# Tuning a minibinder against RNA polymerase subunit sigma-24

The surface covered by this binder was mostly helical, with a few loops, and mixed aliphatic and aromatic side chains with scattered charges. It belonged to RNA polymerase subunit sigma-24 from a Chthoniobacterales bacterium, in a sequence that may represent one domain of the protein. Every structure and binding effect here was computed, not measured.

Target sequence: MSRTAAVGTERLIAHGMEQLERARAGEEFSAFHLEAGIAACHSAAATYEVTDWPKILLLYDLFLERNDSPVIALNRAVALAKVHGPAAGLSALEQIKNKPALRKYYLFYSVLAEFQLESNQAEEAGRNLEKALALTSMPAEQDFLARRLRAVRRHGDH

Starting binder, 94 residues: MRRRSRSKNILFRFIEDFVDRLLEEGSEASREIAERLREILRESRNPQELYGRALMFAVFMRERNPDNPEVRRIASFLIDNLHLRYFFGVFEED

Folding the sequences together gives this model.
Amino acid sequence: MSRTAAVGTERLIAHGMEQLERARAGEEFSAFHLEAGIAACHSAAATYEVTDWPKILLLYDLFLERNDSPVIALNRAVALAKVHGPAAGLSALEQIKNKPALRKYYLFYSVLAEFQLESNQAEEAGRNLEKALALTSMPAEQDFLARRLRAVRRHGDH
Amino acid sequence: MRRRSRSKNILFRFIEDFVDRLLEEGSEASREIAERLREILRESRNPQELYGRALMFAVFMRERNPDNPEVRRIASFLIDNLHLRYFFGVFEED
Repeated sequence: MSRTAAVGTERLIAHGMEQLERARAGEEFSAFHLEAGIAACHSAAATYEVTDWPKILLLYDLFLERNDSPVIALNRAVALAKVHGPAAGLSALEQIKNKPALRKYYLFYSVLAEFQLESNQAEEAGRNLEKALALTSMPAEQDFLARRLRAVRRHGDH
Repeated sequence: MRRRSRSKNILFRFIEDFVDRLLEEGSEASREIAERLREILRESRNPQELYGRALMFAVFMRERNPDNPEVRRIASFLIDNLHLRYFFGVFEED
């Protein structure tokens, strides 16, 4: 690892933590403060497995109190599933206000499918991956979804 | 450091494609942002490192350039589009 990259990451983490503390202190804050805090939580984790998902979930909850966004609610559902499991994630997806705004967002169906797969619902996951694939035209995303769909189908064959 | 199998990872591919589009735009801002993203790509060993660095870069870039609509547009696009690709990119490492 480059020493420059390590120093830059530490500075970014410090800046993100400062913004999180300003938000918790009730100072004027915006989406910037909460987004910087979420980024800092991801950057502070030494590995994916030790990511502080409970703090990330708290930050998304604070974000949604100020900005009722279906995209943010979708991101929160991922954090919620990490903390409380895929059934909680599925419930959170069902509770999203203004869910019709996500109807054409292919990543909504991809997240839904992952929670279903983790809940041993491979047939439902496959159907939602097919829907996600039909909604994206970007080759890299099509390649990703096709690989994921094959993996789900291979799981069902055994 | 050694390059990972990032050519198949959705987050790495997304940012690589975005860098290419920024270079095609050709503005001074687009080129500077593309070069910073290229550095982040080179120094990131996995999707977690890439996401944390790219997201933090985008968040701070937007905040520190309030009078530049091109910078704000690019930063907002990254902020809106990185998270779920990170989420799925981590699962590709398994």

Each variant was built on the baseline, the best design up to that point, and compared with it. Substituted residues always belong to the binder, and the partners they touch belong to the target.

## Glutamate in place of His83

His83, on the binder's fourth helix, rested against the target's Asn75. In the modelled complex, the glutamate variant bound more favorably and became the baseline. Glu83 kept that contact and added a hydrogen bond to the target's Tyr60. A carboxylate is a good acceptor for a tyrosine hydroxyl, which probably explains the gain.

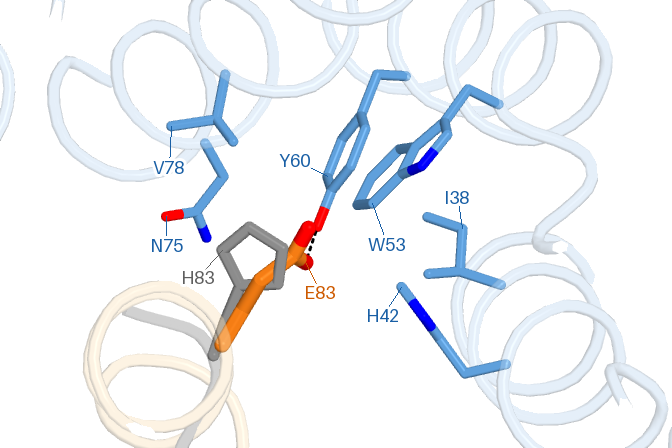
Glutamate (orange) in place of the binder's His83 (gray), with target residues including His42, Tyr60 and Asn75 in blue. The close-ups each come from a single predicted structure, whose polar contacts are dashed; the discussion ignores those that don't recur across predictions.

## Tyrosine in place of Asp17, lysine in place of Arg53

Asp17 in the first helix touched the target's Met138, and Arg53 in the third touched Thr9. The predicted result was poorer binding. Tyr17 still met Met138, while Lys53 had no steady partner. Losing arginine's reach may have mattered, but neither substitution was tried alone.

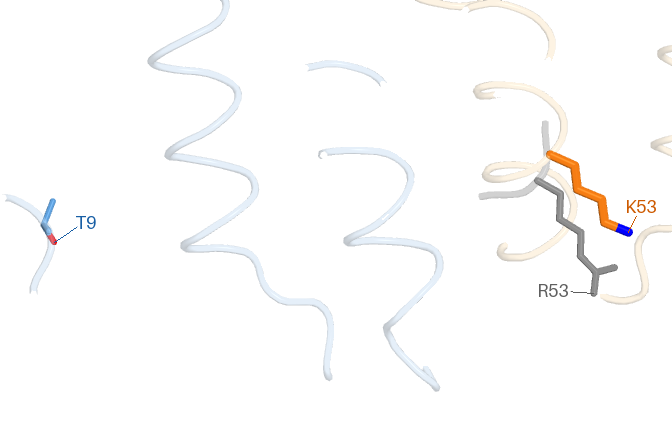
Lysine in place of Arg53, with the target's Thr9.

## Isoleucine in place of Leu84

Leu84, in the fourth helix, sat against a hydrophobic patch formed by the target's Leu74, Leu107 and Val111. Computed affinity was essentially unchanged with isoleucine, and the baseline stayed. Ile84 kept the same partners, suggesting that the patch tolerated a differently branched side chain of equal size.

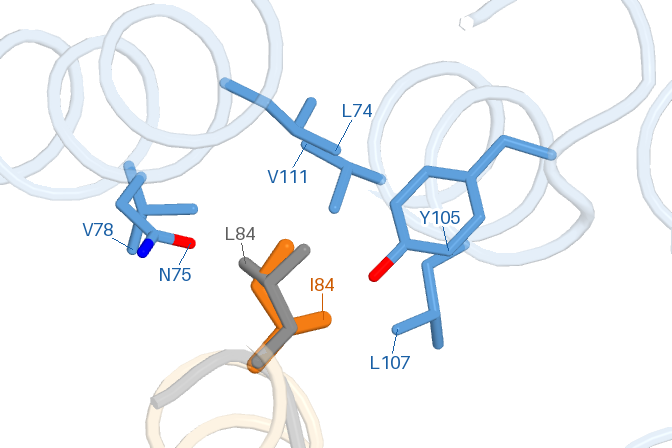
Isoleucine in place of Leu84, near the target's Leu74, Leu107 and Val111.

## Valine in place of Leu84

Valine put a shorter side chain on the same patch. This variant was predicted to bind far less favorably than the baseline. Val84 still reached Leu74, Leu107 and Val111, although the binder's Met56 lost the target's Ala40. These small differences did not explain so large a drop.

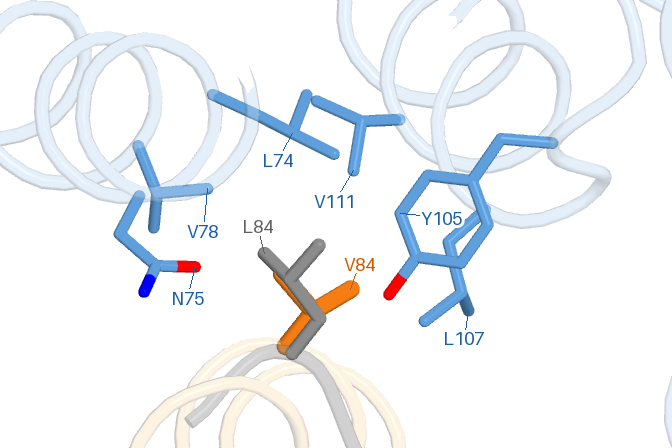
Valine in place of Leu84, near the target's Leu74, Leu107 and Val111.

## Tryptophan in place of Phe60, methionine in place of Leu84, leucine in place of Val90

Phe60, in the third helix, lay against the target's Leu12, His15 and Phe32. In the fourth, Leu84 covered its hydrophobic patch and Val90 touched Tyr48. The verdict from the model was much poorer binding. No reliable bound arrangement emerged, so the new contacts could not be read and no single substitution could be blamed.

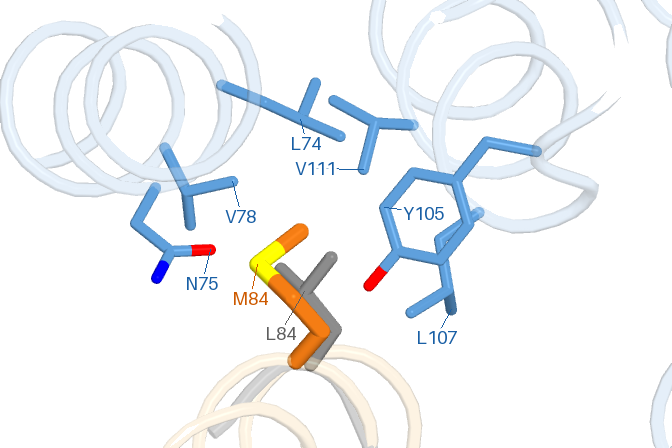
Methionine in place of Leu84, with the target's Leu74, Leu107 and Val111.

## Glycine in place of Tyr86

The ring of Tyr86, on the fourth helix, leaned on the target's His42 and Tyr48. Against the baseline, the glycine variant showed a large loss of predicted affinity. Gly86 only grazed Tyr48. Removing the ring probably cost aromatic packing, and glycine may also have loosened the helix.

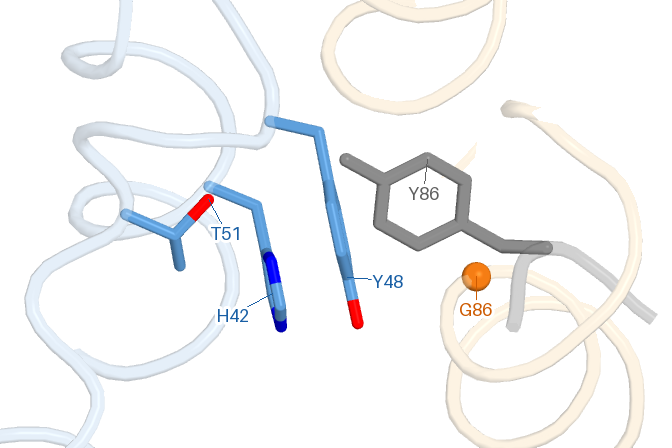
Glycine in place of Tyr86, with the target's His42 and Tyr48.

## Alanine in place of Val90

One helical turn further on, Val90 also touched the target's Tyr48. In the computed complex, the alanine variant bound less favorably. Ala90 kept the contact, but a lone methyl group presumably covered less of the ring.

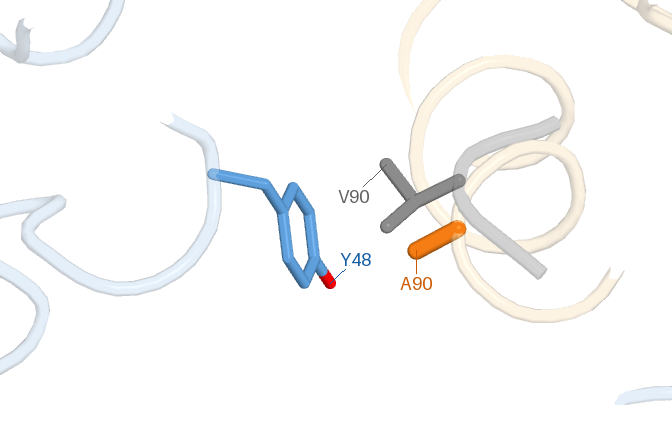
Alanine in place of Val90, beside the target's Tyr48.

## Tyrosine in place of Glu43

Glu43, in the second helix, met the target's Met1, Ser2 and Ala5, and hydrogen-bonded to the Ser2 backbone. Predicted binding came out about the same, so the baseline stood. Tyr43 found no lasting partner, which suggested that these contacts at the target's N-terminus contributed little.

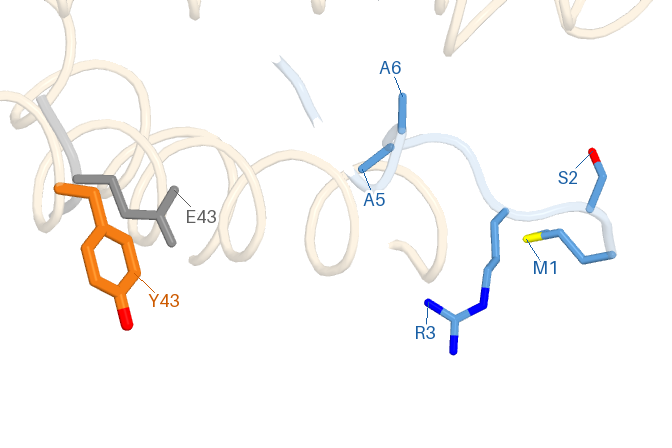
Tyrosine in place of Glu43, near the target's Met1, Ser2 and Ala5.

## Asparagine in place of Arg62, tyrosine in place of Phe88

Arg62, in the third helix, formed a salt bridge with the target's Glu35. Phe88, in the fourth, nestled among Leu107, Ser110, Val111, Glu114 and Phe144. Modelled affinity fell far below the baseline's. Asn62 lost steady contact, while Tyr88 gained Leu145 and a hydrogen bond to Glu114 but left Leu107 and Val111. The broken salt bridge, the added hydroxyl or both could have been responsible.

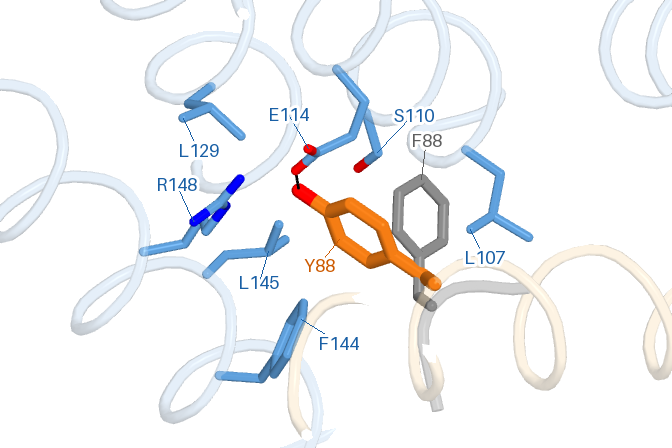
Tyrosine in place of Phe88, among the target's Leu107, Ser110, Glu114, Phe144 and Leu145.

## Leucine in place of both Phe88 and Phe91

Phe88 occupied the site just described, and nearby Phe91 touched the target's Glu114. The double variant was predicted to bind more favorably and became the baseline. Leu88 kept only Ser110 and Phe144, Leu91 still touched Glu114, and the binder's Phe87 now reached Val111. Smaller side chains may have let the helix settle more comfortably, though their separate effects were unknown.

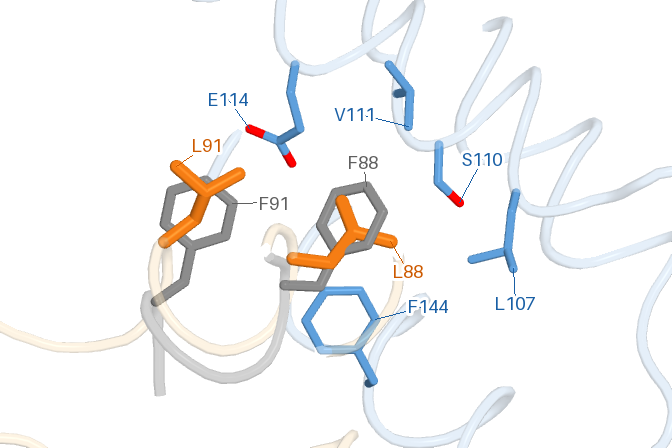
Leucines in place of Phe88 and Phe91, with the target's Ser110, Val111, Glu114 and Phe144.

## Methionine in place of Phe60, lysine in place of Arg85

Phe60 contacted the target's Leu12, His15 and Phe32, while Arg85, in the fourth helix, touched Leu107 and formed a salt bridge with Glu141. The calculation pointed to poorer binding. Met60 retained only Phe32. Lys85 preserved the salt bridge and traded Leu107 for a hydrogen bond to Tyr106. Lost ring packing was a plausible cause, although the lysine could have contributed.

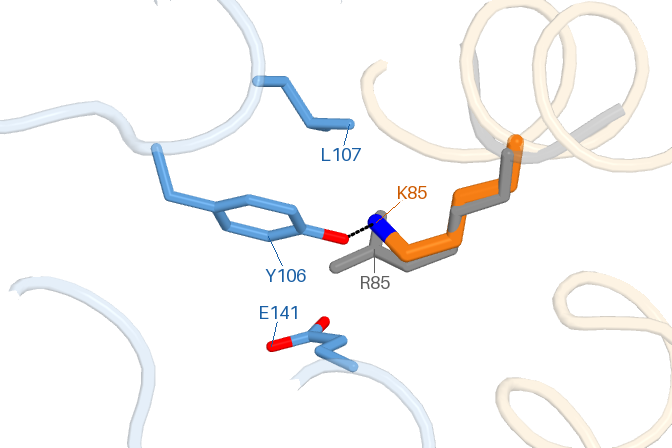
Lysine in place of Arg85, with the target's Tyr106, Leu107 and Glu141.

## Arginine in place of Tyr51

Tyr51, on the third helix, lay against the target's His42. Compared with the baseline, the arginine variant lost a great deal of predicted affinity. Arg51 still touched His42 and even hydrogen-bonded to it, but the binder's Glu83 lost its packing against Tyr60. A flexible, charged chain was apparently a poor substitute for a ring here.

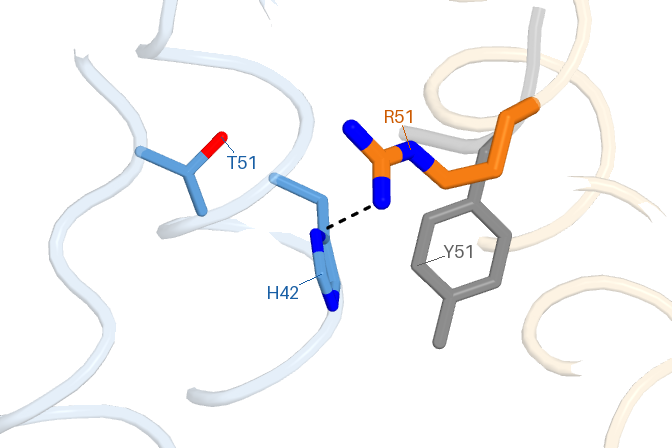
Arginine in place of Tyr51, beside the target's His42.

## Histidine in place of Gln48, leucine in place of Met56, proline in place of Leu84

In the third helix, Gln48 hydrogen-bonded to the backbone of the target's His42 and Ala45, and Met56 covered Leu12, Ala39 and Ala40. Leu84 now touched Leu74, Asn75 and Leu107. In the model, this variant bound about as favorably as the baseline, which was retained.

His48 kept the backbone bonds and added packing on Ala45, Thr47 and Tyr48. Leu56 lost Ala40, and Pro84 held only Leu107. Gains may have offset losses. Still, proline is small and usually strains a helix, so its tolerance here argued against a simple size rule at position 84.

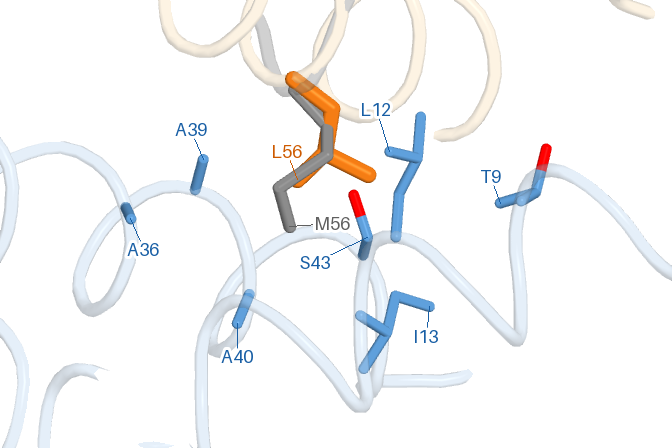
Leucine in place of Met56, with the target's Leu12, Ala39 and Ala40.

## Glutamine in place of Glu32, tryptophan in place of Arg62, alanine in place of Glu92

Glu32, in the second helix, touched the target's Met1, and Arg62 paired with Glu35. Glu92, in the binder's tail, lay on Phe144 and formed a salt bridge with Arg147. The prediction was much poorer binding.

The binder shifted on the target. Gln32 had no steady partner, Trp62 met Phe32, and Ala92 touched Phe144 and Arg148, with a backbone hydrogen bond to the latter. Both salt bridges were gone, and the binder's Glu83 sat near the like-charged Glu35. Disrupted charge pairing was a likely contributor.

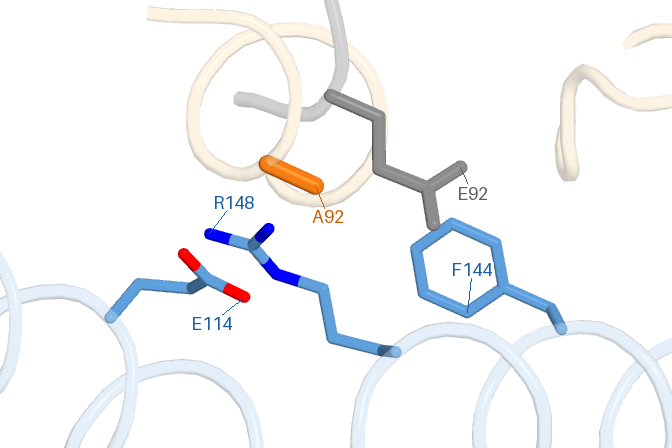
Alanine in place of Glu92, with the old binder laid onto the new pose, near the target's Phe144 and Arg148.

## Alanine in place of Leu55, serine in place of Asn81, tyrosine in place of Phe87

Leu55, in the third helix, touched the target's Ala39. In the fourth, Asn81 brushed Tyr105, and Phe87 contacted Val78, Lys82, Val111 and Glu114. This variant gained predicted affinity and became the baseline.

Ala55 and Ser81 made only glancing contact, and Tyr87 kept Val78 and Lys82. Elsewhere, the binder's Met56 reached Ala36, the backbone of its Asp80 hydrogen-bonded to Asn75, and its Glu83 bonded to His42. Less bulk may have allowed a closer fit, but no substitution could be credited individually.

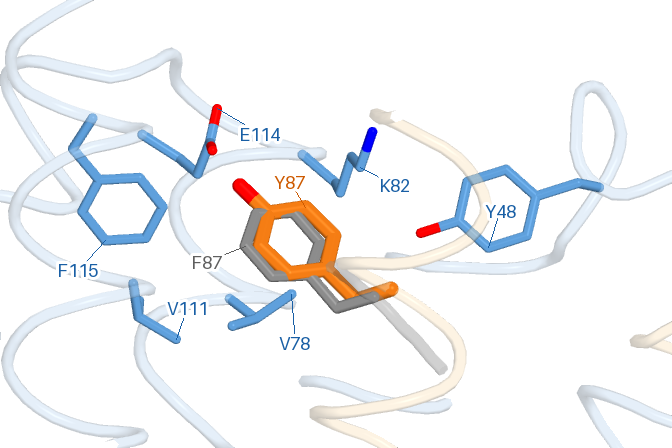
Tyrosine in place of Phe87, with the target's Val78, Lys82, Val111 and Glu114.

## The final design

That last variant was the best overall, with a confidently modelled interface and far better predicted binding than the starting design. It carried Ala55, Ser81, Glu83, Tyr87, Leu88 and Leu91.

Final sequence: MRRRSRSKNILFRFIEDFVDRLLEEGSEASREIAERLREILRESRNPQELYGRAAMFAVFMRERNPDNPEVRRIASFLIDSLELRYYLGVLEED

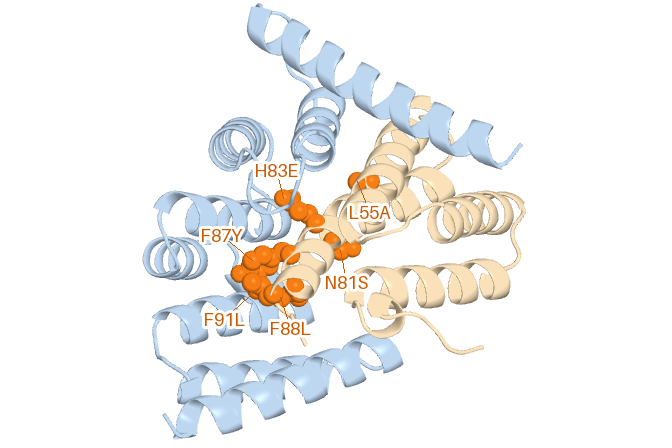
The final complex, with the target pale blue, the binder pale orange and side chains that differ from the start shown as orange spheres.

## What this target wants from a binder

The binder's third and fourth helices carried most of the interface. The predictions favored aromatic rings at binder positions 51 and 86 against the target's His42, valine over alanine at 90 against Tyr48, and glutamate at 83 to hydrogen-bond with Tyr60. At 84, leucine or isoleucine suited the hydrophobic patch, while valine did not.

Evidence from combined substitutions was less direct. It favored keeping the binder's Phe60 against the target's Phe32, and its Arg62 and Glu92 opposite Glu35 and Arg147. It also favored leucines at 88 and 91, and small residues at 55 and 81 together with tyrosine at 87.

The predictions argued against stripping rings from around the target's His42 and, more tentatively, against breaking salt bridges. A new hydrogen bond alone was no guarantee of better predicted binding.